# Designing an antibody Fv against MinC

The target is a septum formation inhibitor MinC C-terminal domain-containing protein from Alphaproteobacteria.

Target sequence: MPGAAPHVEPHAHADANTLLIDQPVRSGQSVVFERGDITILGSVASGAEVMAGGSVHVYGTLRGRAIAGLAGNANARIFCSKLQAELLSIDGVYQTADDMPARILGKPVQAWLENDQMKISVLE

Starting Fv, numbered sequentially along each chain: VH: QVQLVQSGSEVKKPGASVKVSCKASGYDITGSRISWVRQAPGQGLEWMGWIKFDSGRKKYGNNLQGRVTVTTDTSTATAYMEVRSLTSDDTAVYYCARMGYLGQEGLFEVWGQGTLVTVSS VL: DVVMTQSPLSLPVTLGQPASISCRSSQSFHLSFLRFFINWFQQRPGQSPRRLIYKISSRDSGVPDRFSGSGSGTTFTLKISRVEAEDVGIYYCMQELQNLITFGQGTKVEIK

Predicted starting complex, target first:
Amino acid sequence: MPGAAPHVEPHAHADANTLLIDQPVRSGQSVVFERGDITILGSVASGAEVMAGGSVHVYGTLRGRAIAGLAGNANARIFCSKLQAELLSIDGVYQTADDMPARILGKPVQAWLENDQMKISVLE
Amino acid sequence: QVQLVQSGSEVKKPGASVKVSCKASGYDITGSRISWVRQAPGQGLEWMGWIKFDSGRKKYGNNLQGRVTVTTDTSTATAYMEVRSLTSDDTAVYYCARMGYLGQEGLFEVWGQGTLVTVSS
Amino acid sequence: DVVMTQSPLSLPVTLGQPASISCRSSQSFHLSFLRFFINWFQQRPGQSPRRLIYKISSRDSGVPDRFSGSGSGTTFTLKISRVEAEDVGIYYCMQELQNLITFGQGTKVEIK
């Protein structure tokens, strides 16, 4: 049910600035929400792009590009259920597929910044 | 009024250090990023580094990383830039600036007035 | 380091005429999100620099509409549709990929 979030605290992401996409983002599509977070209930295809002012949450396979923290928010994170991304970016710091170690590919992950350096860890 | 006010001009001898201050006022400094940019006489702009006020996260320009230190004092809303081991090639106007990036809505740009640092025997 | 190369370095212009400044980067900005990292600055004589354009083509607050930016890939252009006397100064392109900033060499615009 869109708009229903029974296990999410009201304003846990700092207000009503959250965009929920309840379908896959297909190749060639670009989803942009500069004011806040984006949540995708589905996969992000190769050649697709999701760009958020805040965090990006992909409940599916992330094959395309995820860009978080466009509003200068270095505390933004990227989450996905299965990492196969072409690119991850947080607050202007990015890694491409060539930069990602094989041990994290295909895994559920989170990405964040420490000292302006991207860290990616497997979610257990 | 949003302002960046820099310390006054300085004359230094080769081998000395200089520390330029940049005081911010008129906005919330949390998360604000201050860049330092210098301009030698008759030359273009050279980025030296940036620092975020609240976290102390920083990056430096490639050619200056060994001699430049940027810092902040959040209690006084002041950013600092220090250049050590000065040579005559370091004679320049030094600017601090808040530069918006990544298409941030409502974010403004502001530059300090510049601080002339002259390095001469 | 990403190198930004401007041309021309000196641009004498007649009042009321258009001016065009080119900037070429050593790295491609082919992806749409990379457009966020290209900016243009103006420095009038005796003044601090001022941002004119961000995200390749977005005018900053208070910038007259005679200024426009465009470009993709490795080539970016700043245009002034009709040069006014107050437009005298030096213009810089700037990139900030990976939060590392480099400026072009500058283009000095003068009234001839």

All structures and binding changes here are computer predictions, not laboratory measurements.

## The VL loops and VH CDR-H3

Is the predicted effect of VH Y101H, VL F36Y and VL L97F on affinity positive, negative or null?

Strongly negative, so the starting design remains the template for further changes. In it, VH Y101 hydrogen-bonds to target D91, VL F36 packs against target M51 and L70, and VL L97 grazes target Y94. The variant has no reliable pose to show which change hurts.

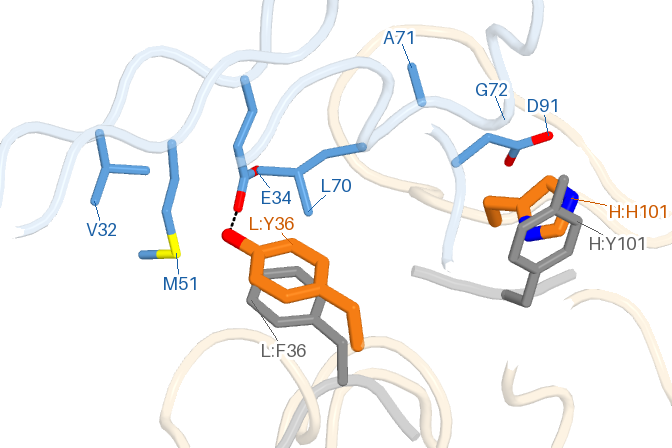
VL F36Y and VH Y101H near target M51, L70 and D91, with old side chains gray, new ones orange and target residues blue. The close-ups each come from a single predicted structure, whose polar contacts are dashed; the discussion ignores those that don't recur across predictions.

Is VL L31N likely to make the binder stickier?

Yes, much stickier in the model, and this becomes the template. Both side chains rest against target R65, but a polar amide plausibly suits that charged neighbor better than leucine does. Elsewhere, VH Y101 gains a hydrogen bond to the target G92 backbone, while VL F36 leaves target L70 and VL F37 leaves target G92.

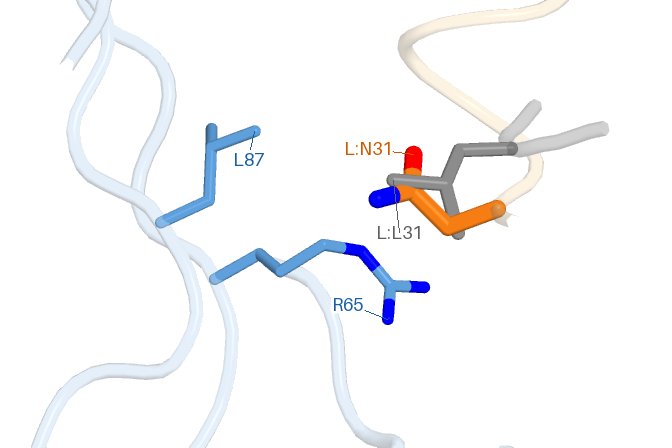
VL L31N beside target R65 and L87.

With VH L107A, VL F36R and VL Q98N, is the Fv expected to keep, gain or lose binding?

It is expected to lose a great deal, and the template stands. VH L107 has no steady target contact, VL F36 lies against target M51, and VL Q98 packs on target Y94 and hydrogen-bonds to its backbone. The shorter asparagine may not reach that backbone, though the variant's pose is too uncertain to tell.

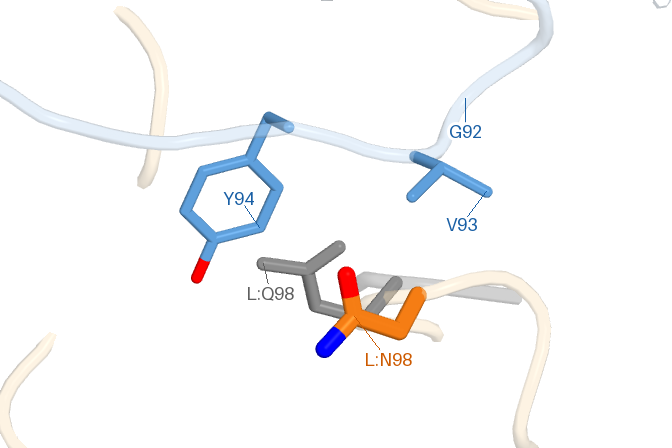
VL Q98N beside target G92, V93 and Y94.

Do VH D28N, VH L102S and VL F36R improve the modelled fit at the interface?

Yes, predicted binding improves, and all three enter the template. VH 28 has no steady contact before or after, and VH S102 gives up the leucine's packing on target L70. VL R36 still lies against target M51, so arginine is tolerated here and probably does not explain the previous round's loss alone. VL F33 gains a backbone hydrogen bond to target E49, and VH Y101 trades its bond to target G92 for packing on target G72. No single change can be credited.

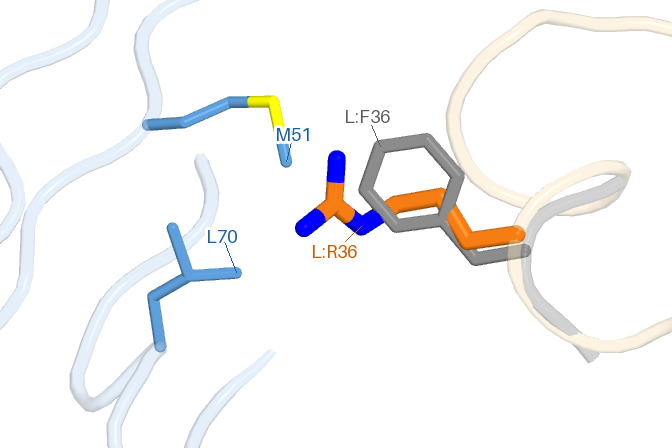
VL F36R beside target M51 and L70.

What do VL S32D, R36K and Q98E do to predicted binding?

They weaken it sharply, leaving no dependable pose, and are dropped. In the template, VL S32 hydrogen-bonds to target E49, which would probably repel an aspartate. The other changes may also disturb the packing of VL R36 on target M51 and the hold of VL Q98 on target Y94.

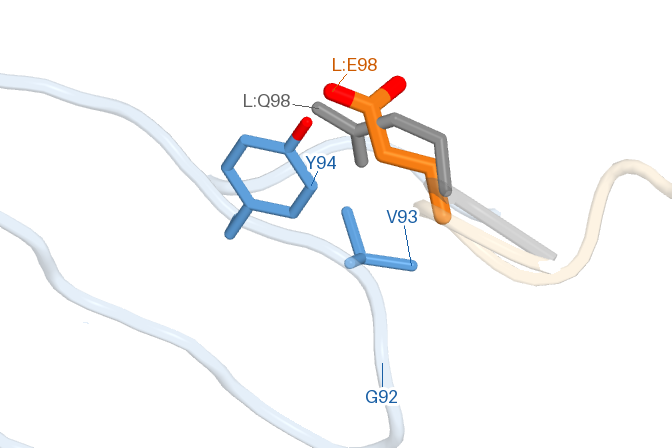
VL Q98E near target G92, V93 and Y94, with the variant laid onto the earlier design's pose.

## Around target G72 and D91

Is the computed effect of VH G31N on affinity positive, negative or null?

About null, so the template keeps its glycine, which has no steady target contact. The asparagine reaches target G72, but VH R57 loses its packing on target A74. An added contact need not bring a net gain.

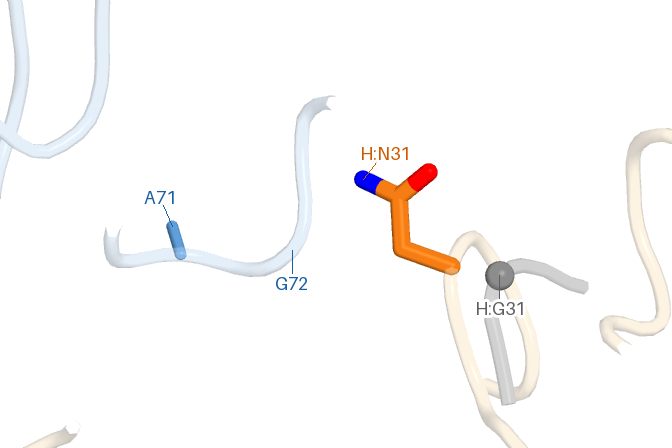
VH G31N beside target A71 and G72.

Are VH K58T, VH Y101Q and VL L34F likely to make the Fv stickier?

No, predicted binding is about the same, and the template is unchanged. VH T58 loses the lysine's faint touch on target D116. VH Q101 only brushes target L70, where tyrosine packs against target A71 and G72. The larger VL F34 adds target L87 to the existing contact with target Y94. Meanwhile, VH R57 loses target A74 and its salt bridge to target D91, and VH K59 stops packing on target D116. Gains and losses may cancel.

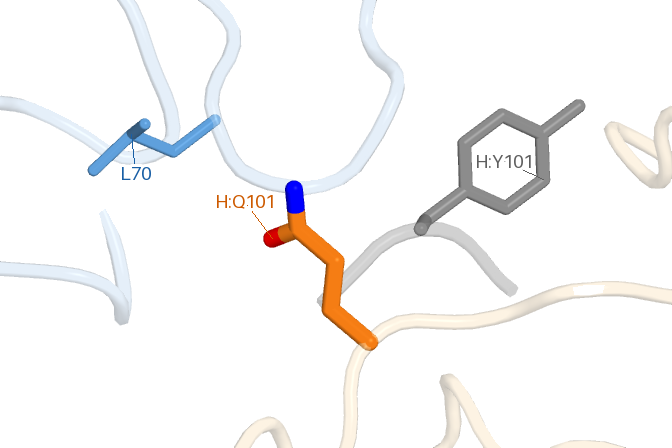
VH Y101Q near target L70, with the old binder laid onto the new pose.

Should we expect VH K52I, VL L34I and VL L97W to keep, gain or lose binding?

Expect a large loss, so none is kept. VH K52 hydrogen-bonds to the target G72 backbone, which an isoleucine side chain cannot do. VL L34 and L97 both pack against target Y94, where different branching or a bulky ring might fit poorly. Without a credible pose, these remain guesses.

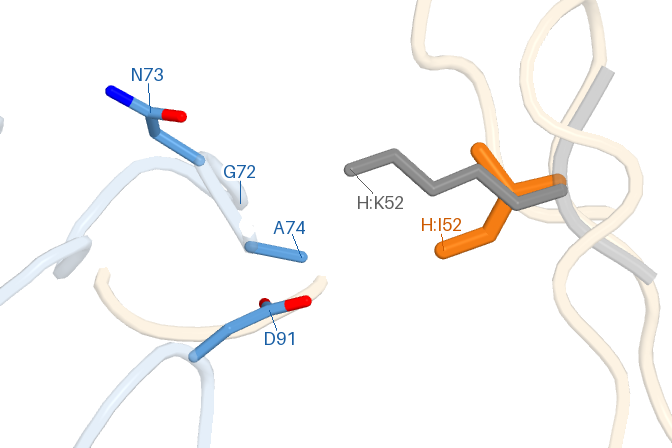
VH K52I near target G72, A74 and D91, with the variant laid onto the earlier design's pose.

## Around target Y94 and D116

Do VH G31D, VL N31L and VL Q98N improve the modelled complementarity?

No, predicted binding is far worse, with no trustworthy pose, and the template stays. VH G31 has no steady contact to lose. However, VL N31L undoes the earlier gain beside target R65, and VL Q98N again shortens the side chain that bonds to target Y94.

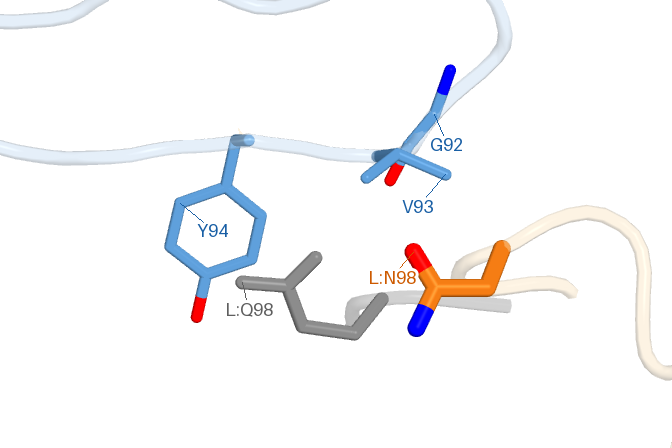
VL Q98N shown with target G92, V93 and Y94.

What do VH K52L, VH R57N and VL Q98L do to computed binding?

They weaken it greatly and are set aside. No convincing pose emerges, but the chemistry suggests a reason. The leucines cannot reproduce the side-chain hydrogen bonds from VH K52 and VL Q98 to the backbones of target G72 and Y94. Neutral asparagine cannot replace the salt bridges from VH R57 to target D91 and D116.

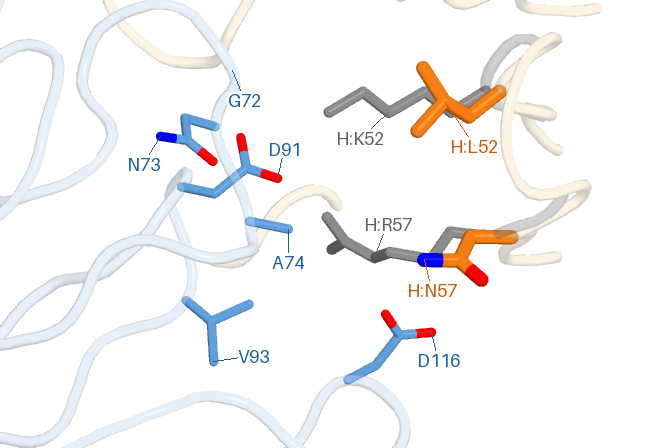
VH R57N and K52L near target G72, D91 and D116, with the variant laid onto the earlier design's pose.

For VH R33N, VH R57G and VL Q98M, is the predicted effect on affinity positive, negative or null?

Heavily negative, with no settled pose, so the template holds. VH R33 has no steady target contact, but glycine at VH 57 removes the arginine's salt bridges and its packing on target A74. Methionine at VL 98 has roughly glutamine's reach without its amide, so it probably loses the hydrogen bond to target Y94.

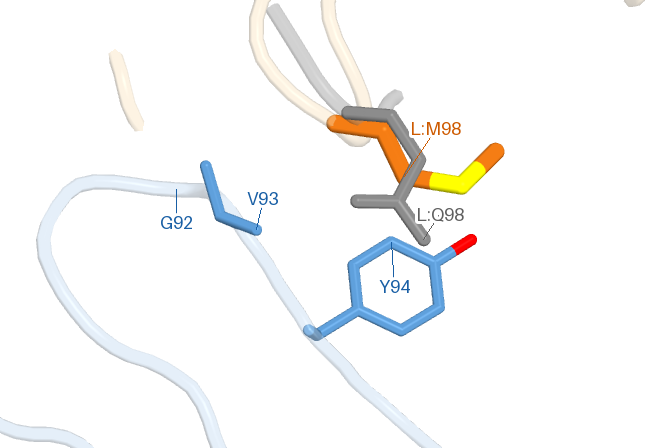
VL Q98M near target G92, V93 and Y94, with the variant laid onto the earlier design's pose.

## VL CDR-L1 and the target's strands

Are VL N31M, F33L and L34T likely to make the binder stickier?

No, it is likely far less sticky, and the changes are discarded. Methionine puts a nonpolar side chain back beside target R65. VL F33 covers target I67, L87, S89 and Y94, and VL L34 also touches that tyrosine. Smaller replacements may leave this surface underfilled, though the variant cannot be placed with confidence.

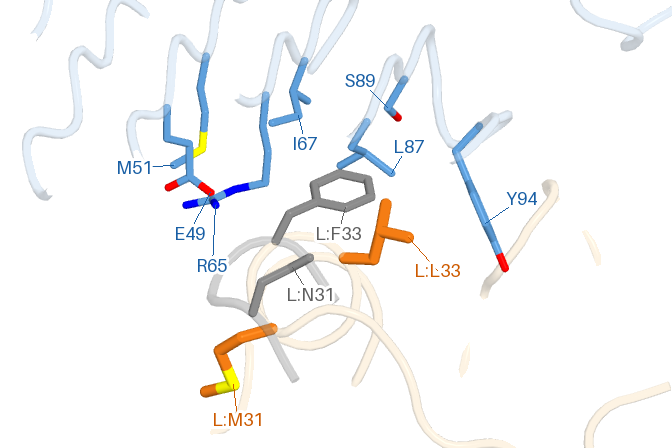
VL F33L and N31M near target R65, I67, L87, S89 and Y94.

Is the variant with VH K58T, VH Q104S and VL F33Y expected to keep, gain or lose binding?

It is expected to gain, and it becomes the template. VL Y33 keeps the ring's packing on target I67, L87 and S89, adds target M51, and hydrogen-bonds to S89, while losing the contacts with target E49 and Y94. VH T58 again gives up a light touch on target D116, and VH S104 grazes target L70 and A71 as well as the E34 that glutamine brushes. Elsewhere, VH K59 swaps packing on target D116 for a salt bridge, VL L34 reaches target L87, and VH R57 leaves target A74. The new hydroxyl is a plausible contributor, but it is never tested alone.

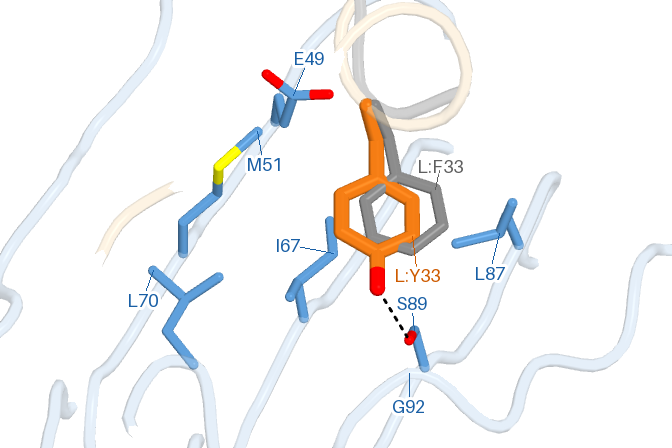
VL F33Y among target M51, I67, L87 and S89.

Does VL Y33H improve the modelled fit to the target?

No, predicted binding worsens markedly, and tyrosine stays. Histidine still packs on target I67 and L87 but loses target M51 and S89, hydrogen bond included. VL R36 gains a salt bridge to target E49, yet VL N31 loses target R65, VL S32 loses target E49, and VH K59 loses its bridge to target D116. The smaller, more polar ring seems to anchor the loop less well.

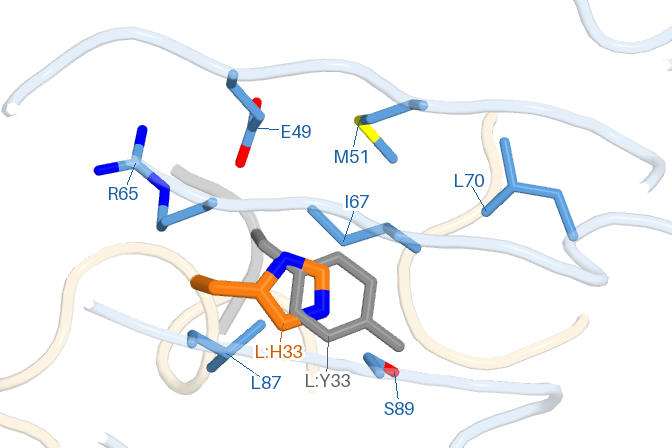
VL Y33H among target M51, I67, L87 and S89.

## What the target wants from a binder

The best design overall carries VH D28N, K58T, L102S and Q104S with VL L31N, F33Y and F36R. Its interface is confidently modelled, and its predicted binding is far better than at the start.

Final sequence: VH: QVQLVQSGSEVKKPGASVKVSCKASGYNITGSRISWVRQAPGQGLEWMGWIKFDSGRTKYGNNLQGRVTVTTDTSTATAYMEVRSLTSDDTAVYYCARMGYSGSEGLFEVWGQGTLVTVSS VL: DVVMTQSPLSLPVTLGQPASISCRSSQSFHNSYLRRFINWFQQRPGQSPRRLIYKISSRDSGVPDRFSGSGSGTTFTLKISRVEAEDVGIYYCMQELQNLITFGQGTKVEIK

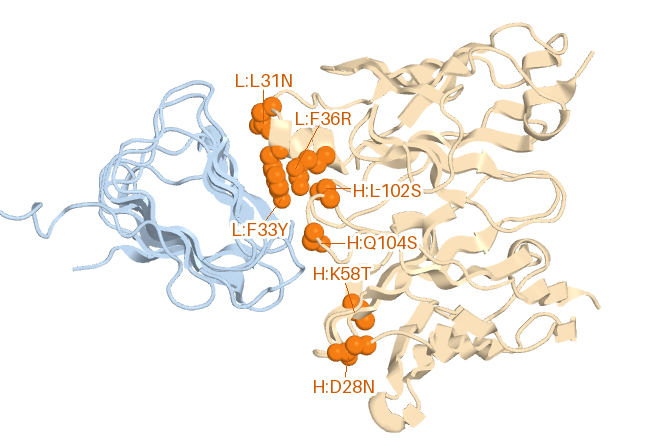
The final complex, with the target pale blue, the binder pale orange and side chains that differ from the start as orange spheres.

The predictions favor a large aromatic at VL 33, with tyrosine covering target M51, I67 and L87 and bonding to S89. Nearby, they favor small polar residues: VL N31 against target R65, and VL S32 bonding to target E49 and R65. VL L34 and L97 supply nonpolar packing on target Y94, while the amides of VL Q98 and N99 suit the backbones of target Y94 and D91. On VH, the favored design sets positive side chains against the target's acids: K52 bridges to D91 and bonds to the G72 backbone, K59 bridges to D116, and R57 packs against D116.

The clearest things to avoid, each shown by a single change, are leucine at VL 31 and histidine at VL 33. Every variant replacing VH K52, VH R57, VL S32, VL L97 or VL Q98 also fares far worse in the predictions, but always alongside other changes, so the case for keeping each is less certain.